Scientist: What is hard about this patch of the target, chemically?

Colleague: It is mixed. A tryptophan and small nonpolar side chains offer greasy surface, but acids sit close by and arginines line a neighboring loop. A binder has to cover the greasy part while giving the charged and polar groups suitable partners.

Scientist: The target is a DUF4393 domain-containing protein from Micromonospora sp. CV4, and the binder is a 63-residue minibinder. Here are the two chains.

Target: MVNLAAPLWRRRIENVSRFVGTVEDEAAIRAEELLREVAEDARLLELLAQTADAAARALDDWKIDTLARVFVRGAWEATDIDSTQVVVDVVRQLERPHLRLMELLARPNPKRSGARTDGVPTPDRWPVKDIYAEDGGLVGALDALVSRLQSLGIAHDVAVGAYVGYETTWALTSFGKQCASYLSRRGNGREQG

Starting binder: SREELEALKEEVRRALKRAKDEVKRNGGDQARLAELNRLFSRYQDAIHDGDEDELRRIIAELQ

Here is the predicted structure of the unmutated complex.
Amino acid sequence: MVNLAAPLWRRRIENVSRFVGTVEDEAAIRAEELLREVAEDARLLELLAQTADAAARALDDWKIDTLARVFVRGAWEATDIDSTQVVVDVVRQLERPHLRLMELLARPNPKRSGARTDGVPTPDRWPVKDIYAEDGGLVGALDALVSRLQSLGIAHDVAVGAYVGYETTWALTSFGKQCASYLSRRGNGREQG
Amino acid sequence: SREELEALKEEVRRALKRAKDEVKRNGGDQARLAELNRLFSRYQDAIHDGDEDELRRIIAELQ
């Protein structure tokens, strides 16, 4: 009889090990000290359990690392654990193509340098043609990807309700910008803000 | 050195935690908590970037 549990256990153990290591790195704390800090707060302990469980089941390291960042910030702020749990649920539902699109939408659009709406900078608005010019690999998949991001409250068409012939223009919502902030790879190539 | 940077990261984290614990003991001043959240965000960027000068600035702002 083939034992199918052992490969799943190994993967889950490796994923949790990565999650813990990322939490340790992001907060400069040892796991034992972290557990002592959260042990007396049932809400924080539940958040830890939920993020660790999601990380254990993740297919990609990217998602594990993101969940660790969500935990570290949620545990520190502790002002709205329910809001943080919503982010956890959203991250569970994201896949690599969604990440690719979210990272694009989070960047300033090079064709909108200096653009403003009502005096507020809006360089991060992306007409569909600009998305395709920036990342041709999204052609053919964009409608499905943005539909998912829109259903999750991460992206919206800022041109909705405009005149006939308006050009669909995507942007991250405020919630989407929050989610994207956990996605940025702070250690990758020493990126500067 | 690497050892000095790691020690500084831990020092800043402990200082941030002490400051947060103090605010909670003193009634949870929301303006101070918001300031500490901003300092924590800066701290995370600094440990990620290895930015020793920023870590020292954060400690100075906590005092």

Colleague: Keep in mind that the structures and the outcomes are all computed: we have forecasts of how binding shifts, and no measurements. In the starting model, the binder's helix 1 places R13 by the target's A27 and E37, and L16 and K20 against its W76. Helix 2 adds N37 and F40 around W76, Q44 at R73 and I47 at E26.

Scientist: The first trial is D49S. The binder's D49, on helix 2, makes only slight contact with the target's R190. What does serine do?

Colleague: The modelled interaction stays about as strong, so the starting design remains the best so far. S49 has no steady contact with the target. Probably little is lost because the aspartate's contact was so slight.

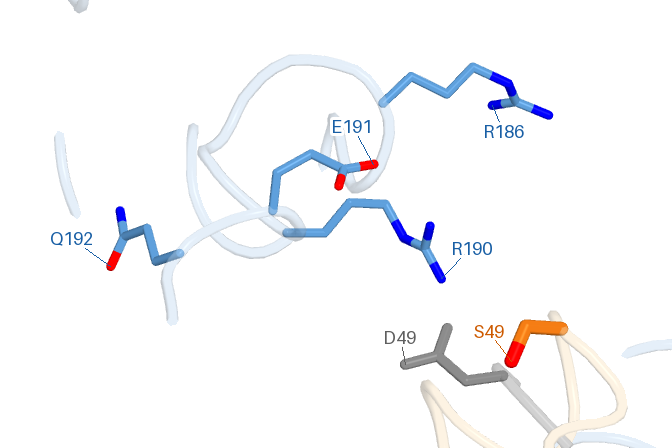
D49S, with the old side chain in gray, the new one in orange and the target's R186, R190, E191 and Q192 in blue. Here and below, any dashes link polar atoms that lie close in one sampled model; a bond that most other predictions lack is treated as absent in the text.

Scientist: Next is K20A, on helix 1. K20's side chain hydrogen-bonds to the backbone of the target's W76 and also lies against that residue.

Colleague: The modelled interface deteriorates, and the replacement is dropped. The prediction isn't confident enough to read new contacts from. A likely reason is that alanine is short and has no polar group to replace the lysine's hydrogen bond.

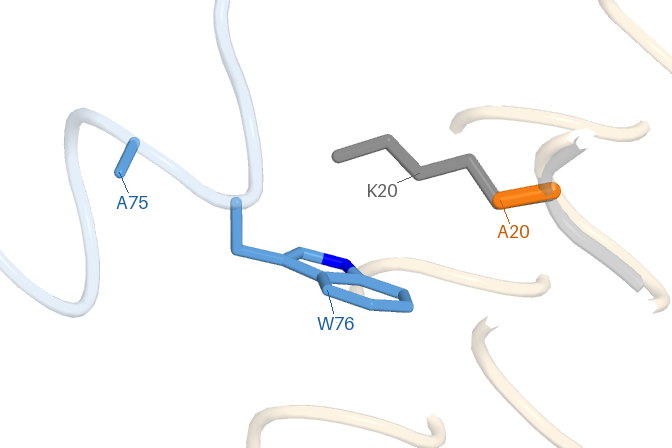
K20A laid onto the earlier design's position, with the target's A75 and W76.

Scientist: The next trial makes three replacements at once: K20F, F40Y and D49E. K20 and D49 we've met. F40, on helix 2, rests on the target's V72 and W76.

Colleague: The triple variant is less likely to bind, by the model, so the starting design still leads. Again there is no reliable set of contacts, and the trial can't say which replacement does the harm.

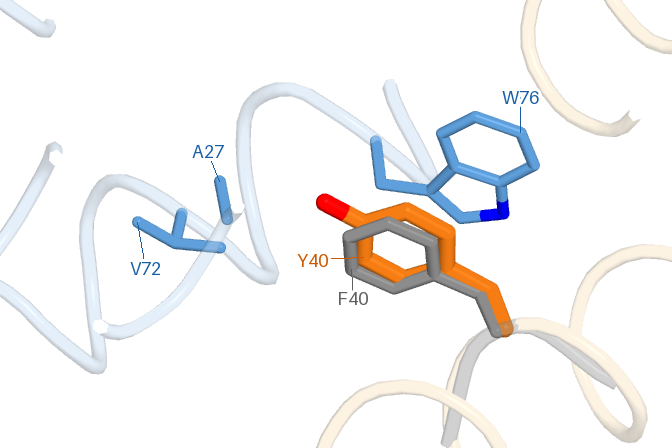
F40Y from the triple variant, laid onto the earlier design's position, with the target's A27, V72 and W76.

Scientist: Back to single replacements, then. K20M swaps the lysine at W76 for a long, flexible side chain with no charge.

Colleague: The modelled interaction gets weaker, and K20 stays. The new contacts can't be trusted. Methionine has reach but can't supply the lysine's hydrogen bond, which may be what matters.

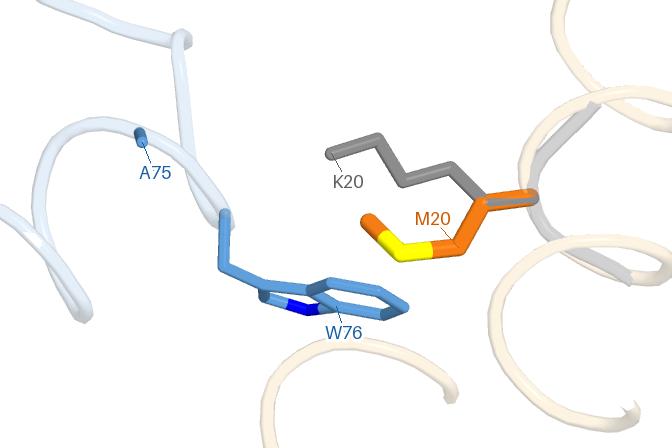
K20M laid onto the earlier design's position, with the target's A75 and W76.

Scientist: F40I keeps a nonpolar side chain facing the target's V72 and W76, but gives up the aromatic ring.

Colleague: By the model, this variant is less likely to bind, and it isn't carried forward. Its contacts are too uncertain to describe. I'd infer that isoleucine covers the tryptophan less well than a flat ring does.

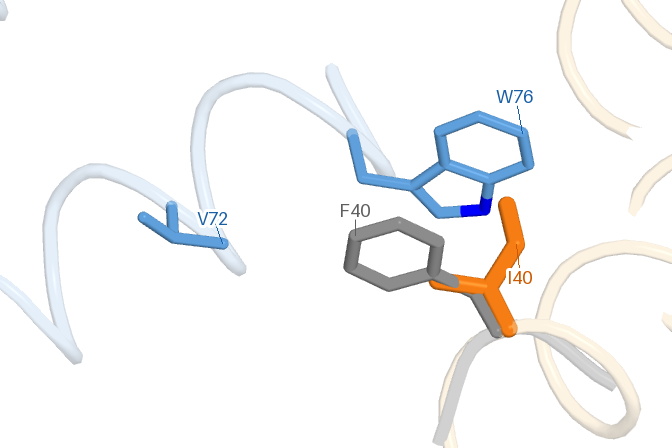
F40I laid onto the earlier design's position, with the target's V72 and W76.

Scientist: Then I47M, also on helix 2. I47 sits against the target's E26.

Colleague: The modelled interface is essentially unchanged, so the best design so far keeps I47. M47 touches the target's D25, E26 and A28, all lightly. Perhaps one nonpolar side chain simply stands in for another here.

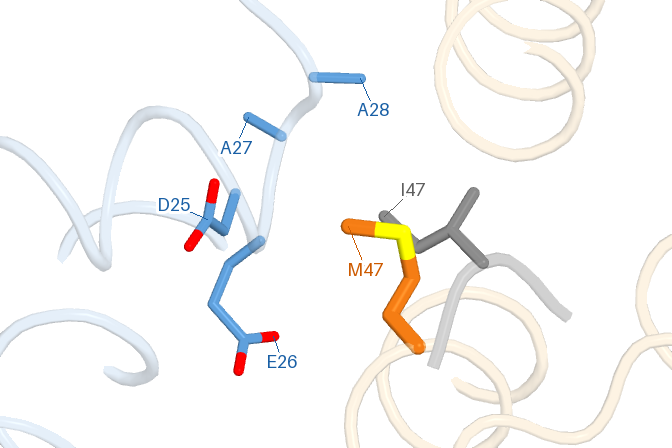
I47M, with the target's D25, E26, A27 and A28.

Scientist: K20F now comes alone, without the other two replacements from the triple. Can an aromatic ring take over from the lysine at W76?

Colleague: Not in the predictions: the modelled interface deteriorates, and K20 stays. So this replacement is harmful by itself, which leaves F40Y and D49E unjudged. No dependable contacts emerge. The ring probably can't make up for the lost hydrogen bond.

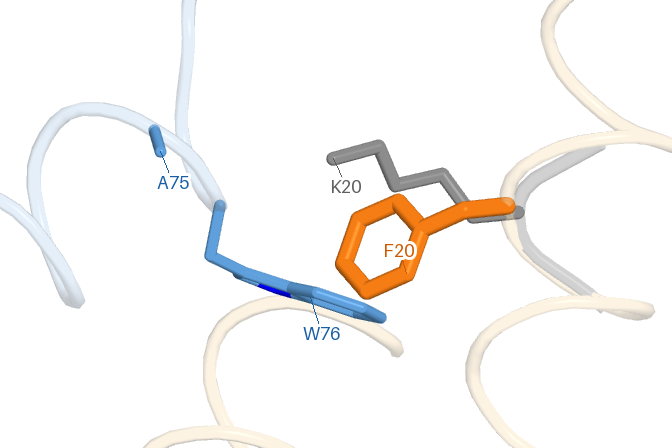
K20F laid onto the earlier design's position, with the target's A75 and W76.

Scientist: K17Q, on helix 1, removes a positive charge. K17 lightly touches the target's E37 and W76.

Colleague: There is no real change in predicted binding, and the best design so far stands. Q17 keeps a light touch on W76 but loses E37. Elsewhere, the binder's D45 gains a salt bridge with the target's R69 and a contact with R185. K17's light contacts probably contribute little.

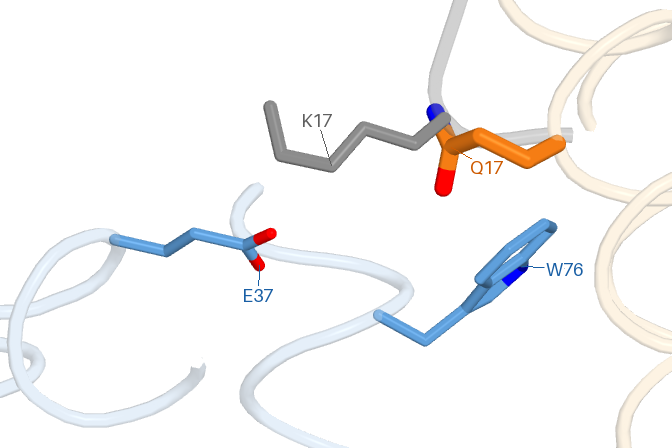
K17Q, with the target's E37 and W76.

Scientist: K20L puts a compact, greasy side chain where the lysine meets W76.

Colleague: The modelled interaction weakens, so leucine is rejected. The contacts can't be read with confidence. Like the other nonpolar replacements here, it has nothing to offer the tryptophan's backbone.

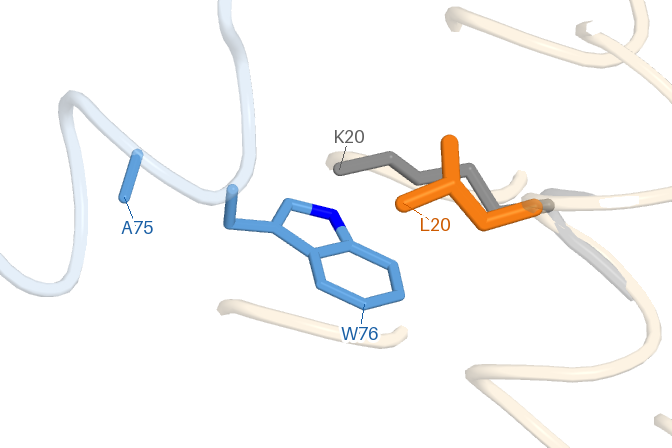
K20L laid onto the earlier design's position, with the target's A75 and W76.

Scientist: And K20E? It is polar, but it reverses the charge.

Colleague: It too is less likely to bind, by the model, and K20 is kept. There is no trustworthy contact picture. Being polar doesn't seem to be enough; a negative charge near the target's acids, such as E77, may be unwelcome.

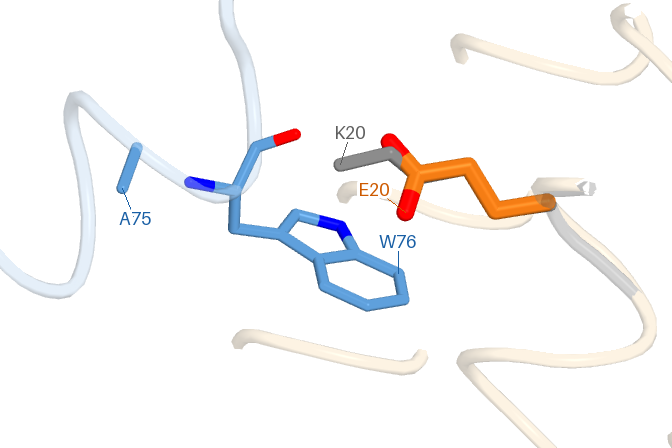
K20E laid onto the earlier design's position, with the target's A75 and W76.

Scientist: D49Q returns to the residue near the target's R190, this time with a longer, neutral side chain.

Colleague: The prediction barely moves, and D49 remains in the best design so far. Q49, like S49, makes no steady contact. The original touch was probably too slight to matter much.

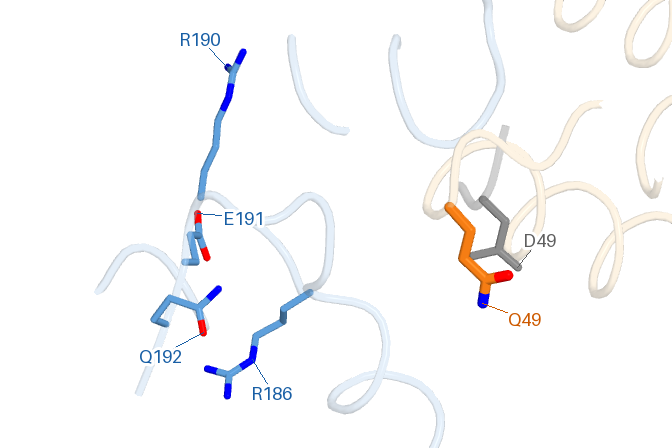
D49Q, with the target's R186, R190, E191 and Q192.

Scientist: Y43F, on helix 2, removes only a hydroxyl group. Y43 lightly touches the target's A27 and A28.

Colleague: The modelled interface improves, and F43 is carried forward. The listed contacts don't explain it, since F43 touches the same two alanines just as lightly. One possibility is that a less polar ring is more at ease beside them.

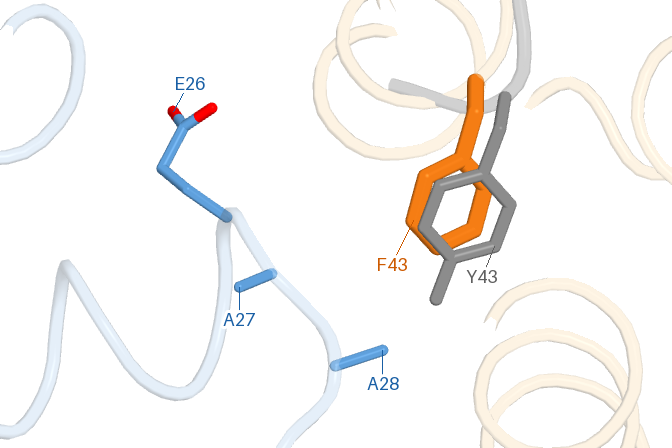
Y43F, with the target's E26, A27 and A28.

Scientist: With F43 in place, the next trial is E10Y on helix 1. E10 makes slight contact with the target's A28.

Colleague: The modelled interaction gets stronger, so Y10 joins F43 in the best design so far. Y10 lies against A28 and I29, while the binder's R13 gives up its contact with I29. The likely gain is a large aromatic side chain on a nonpolar stretch of loop.

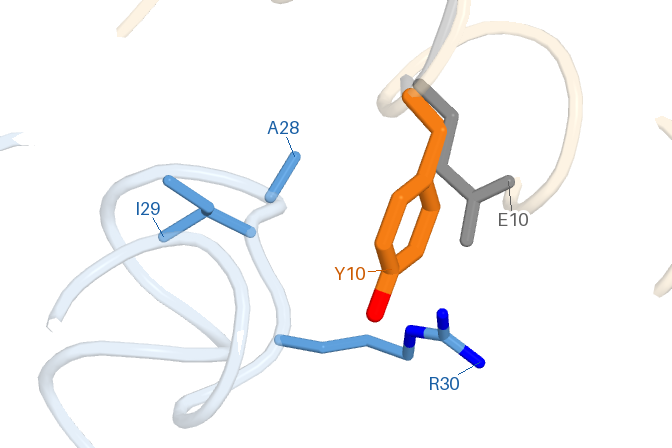
E10Y, with the target's A28, I29 and R30.

Scientist: H48N, on helix 2, swaps one polar side chain for a smaller one. H48 hydrogen-bonds to the backbone of the target's R185 and lies against it.

Colleague: Predicted binding drops, and H48 stays. N48 has only light contacts, with E26, R69, S184, R185 and R186, and the binder's K17 loses its contact with E37. Asparagine is probably too small to replace the histidine's contact.

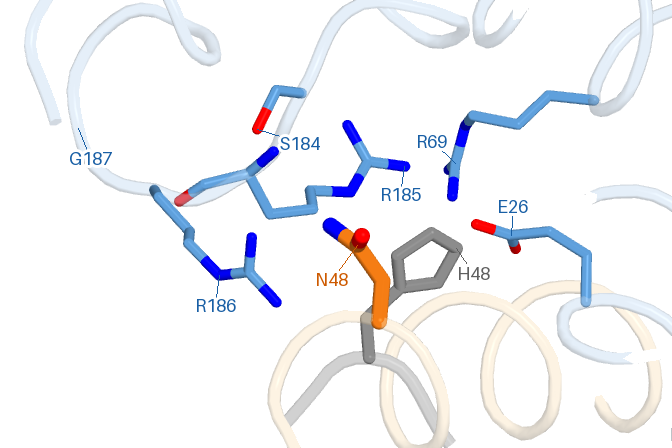
H48N, with the target's E26, R69, S184, R185, R186 and G187.

Scientist: L16N puts a polar side chain on helix 1, where L16 rests on the target's W76.

Colleague: The modelled interface deteriorates badly, and L16 is retained. N16 has no steady contact. K20 no longer lies against W76, and N37 loses its hydrogen bond to it. New contacts by Y10, R13 and S41 don't compensate. A polar side chain is probably a poor match for the tryptophan's greasy face.

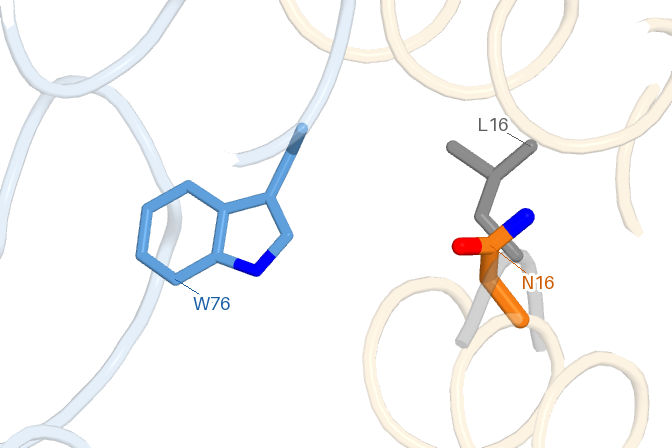
L16N, with the target's W76.

Scientist: F40M tries a flexible nonpolar side chain where the phenylalanine meets V72 and W76.

Colleague: This one is much less likely to bind, by the model, and F40 stays. M40 still reaches W76 but loses V72. Taken with F40I, this suggests that being greasy isn't enough and the aromatic ring matters.

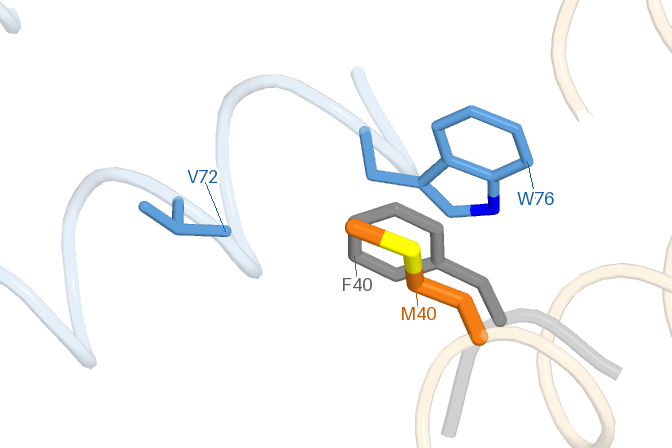
F40M, with the target's V72 and W76.

Scientist: Another triple: E6D on helix 1, I47M on helix 2 and E52I on helix 3. In the current model, I47 lightly touches the target's D25, E26 and A28, while E6 and E52 have no steady contact.

Colleague: The modelled interface improves, and all three replacements are carried forward. M47 now sits against E26 and A28; D6 and I52 still lack steady contacts. K9 gains A28, Y10 gains R30, and Q44 hydrogen-bonds to E26's backbone. The better-filled surface may help, but the trial can't divide the credit.

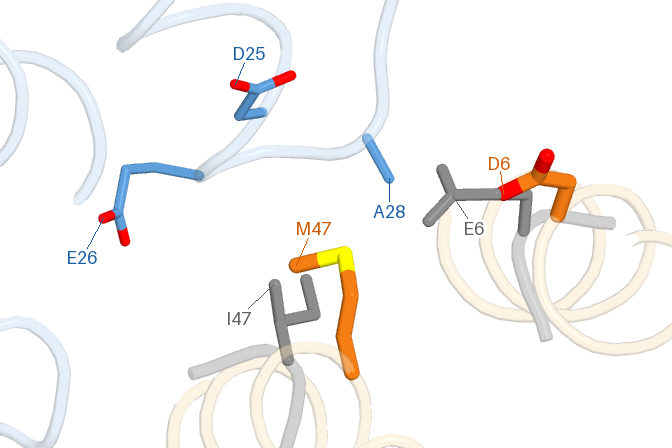
I47M and E6D, with the target's D25, E26 and A28.

Scientist: That was the last trial. Where does the design end up?

Colleague: The overall best carries E6D, E10Y, Y43F, I47M and E52I, and its predicted binding is far stronger than the starting design's. The model is confident in its interface, which now also includes a salt bridge from D49 to the target's R186.

Final binder: SREELDALKYEVRRALKRAKDEVKRNGGDQARLAELNRLFSRFQDAMHDGDIDELRRIIAELQ

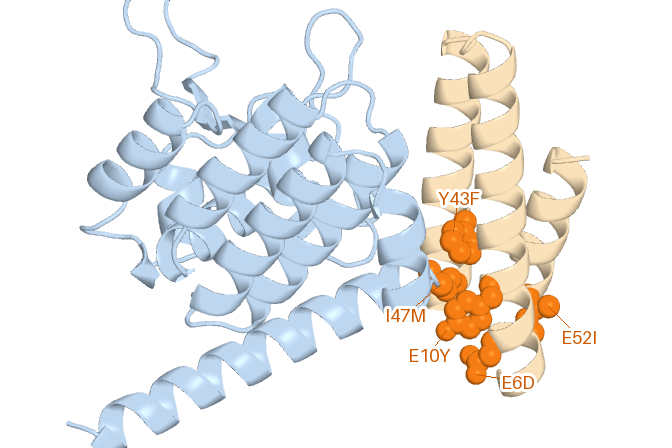
The whole final complex, with the target in pale blue, the binder in pale orange and the side chains that differ from the start as orange spheres.

Scientist: So what does this target want from a binder?

Colleague: The predictions favor building around the target's W76. Keep a leucine at 16 and a phenylalanine at 40: asparagine at 16, and isoleucine or methionine at 40, all cost predicted binding. Tyrosine at 40 was tried only alongside the harmful K20F, so it remains open. Keep lysine at 20, where alanine, methionine, phenylalanine, leucine and glutamate all do worse.

Around the target's A28 and I29, the predictions favor aromatic side chains: tyrosine at 10 and phenylalanine at 43. Methionine at 47 is neutral alone and part of a helpful triple, so its own value is uncertain. At R185, prefer histidine to asparagine at 48.

R13, beside A27 and E37, and N37, beside W76 and E77, look worth keeping from their contacts, though neither was varied. Positions 17 and 49 tolerated the single replacements tried, but D49 was tested before its salt bridge appeared. Above all, avoid giving up the lysine's hydrogen bond at W76, or the greasy cover around it.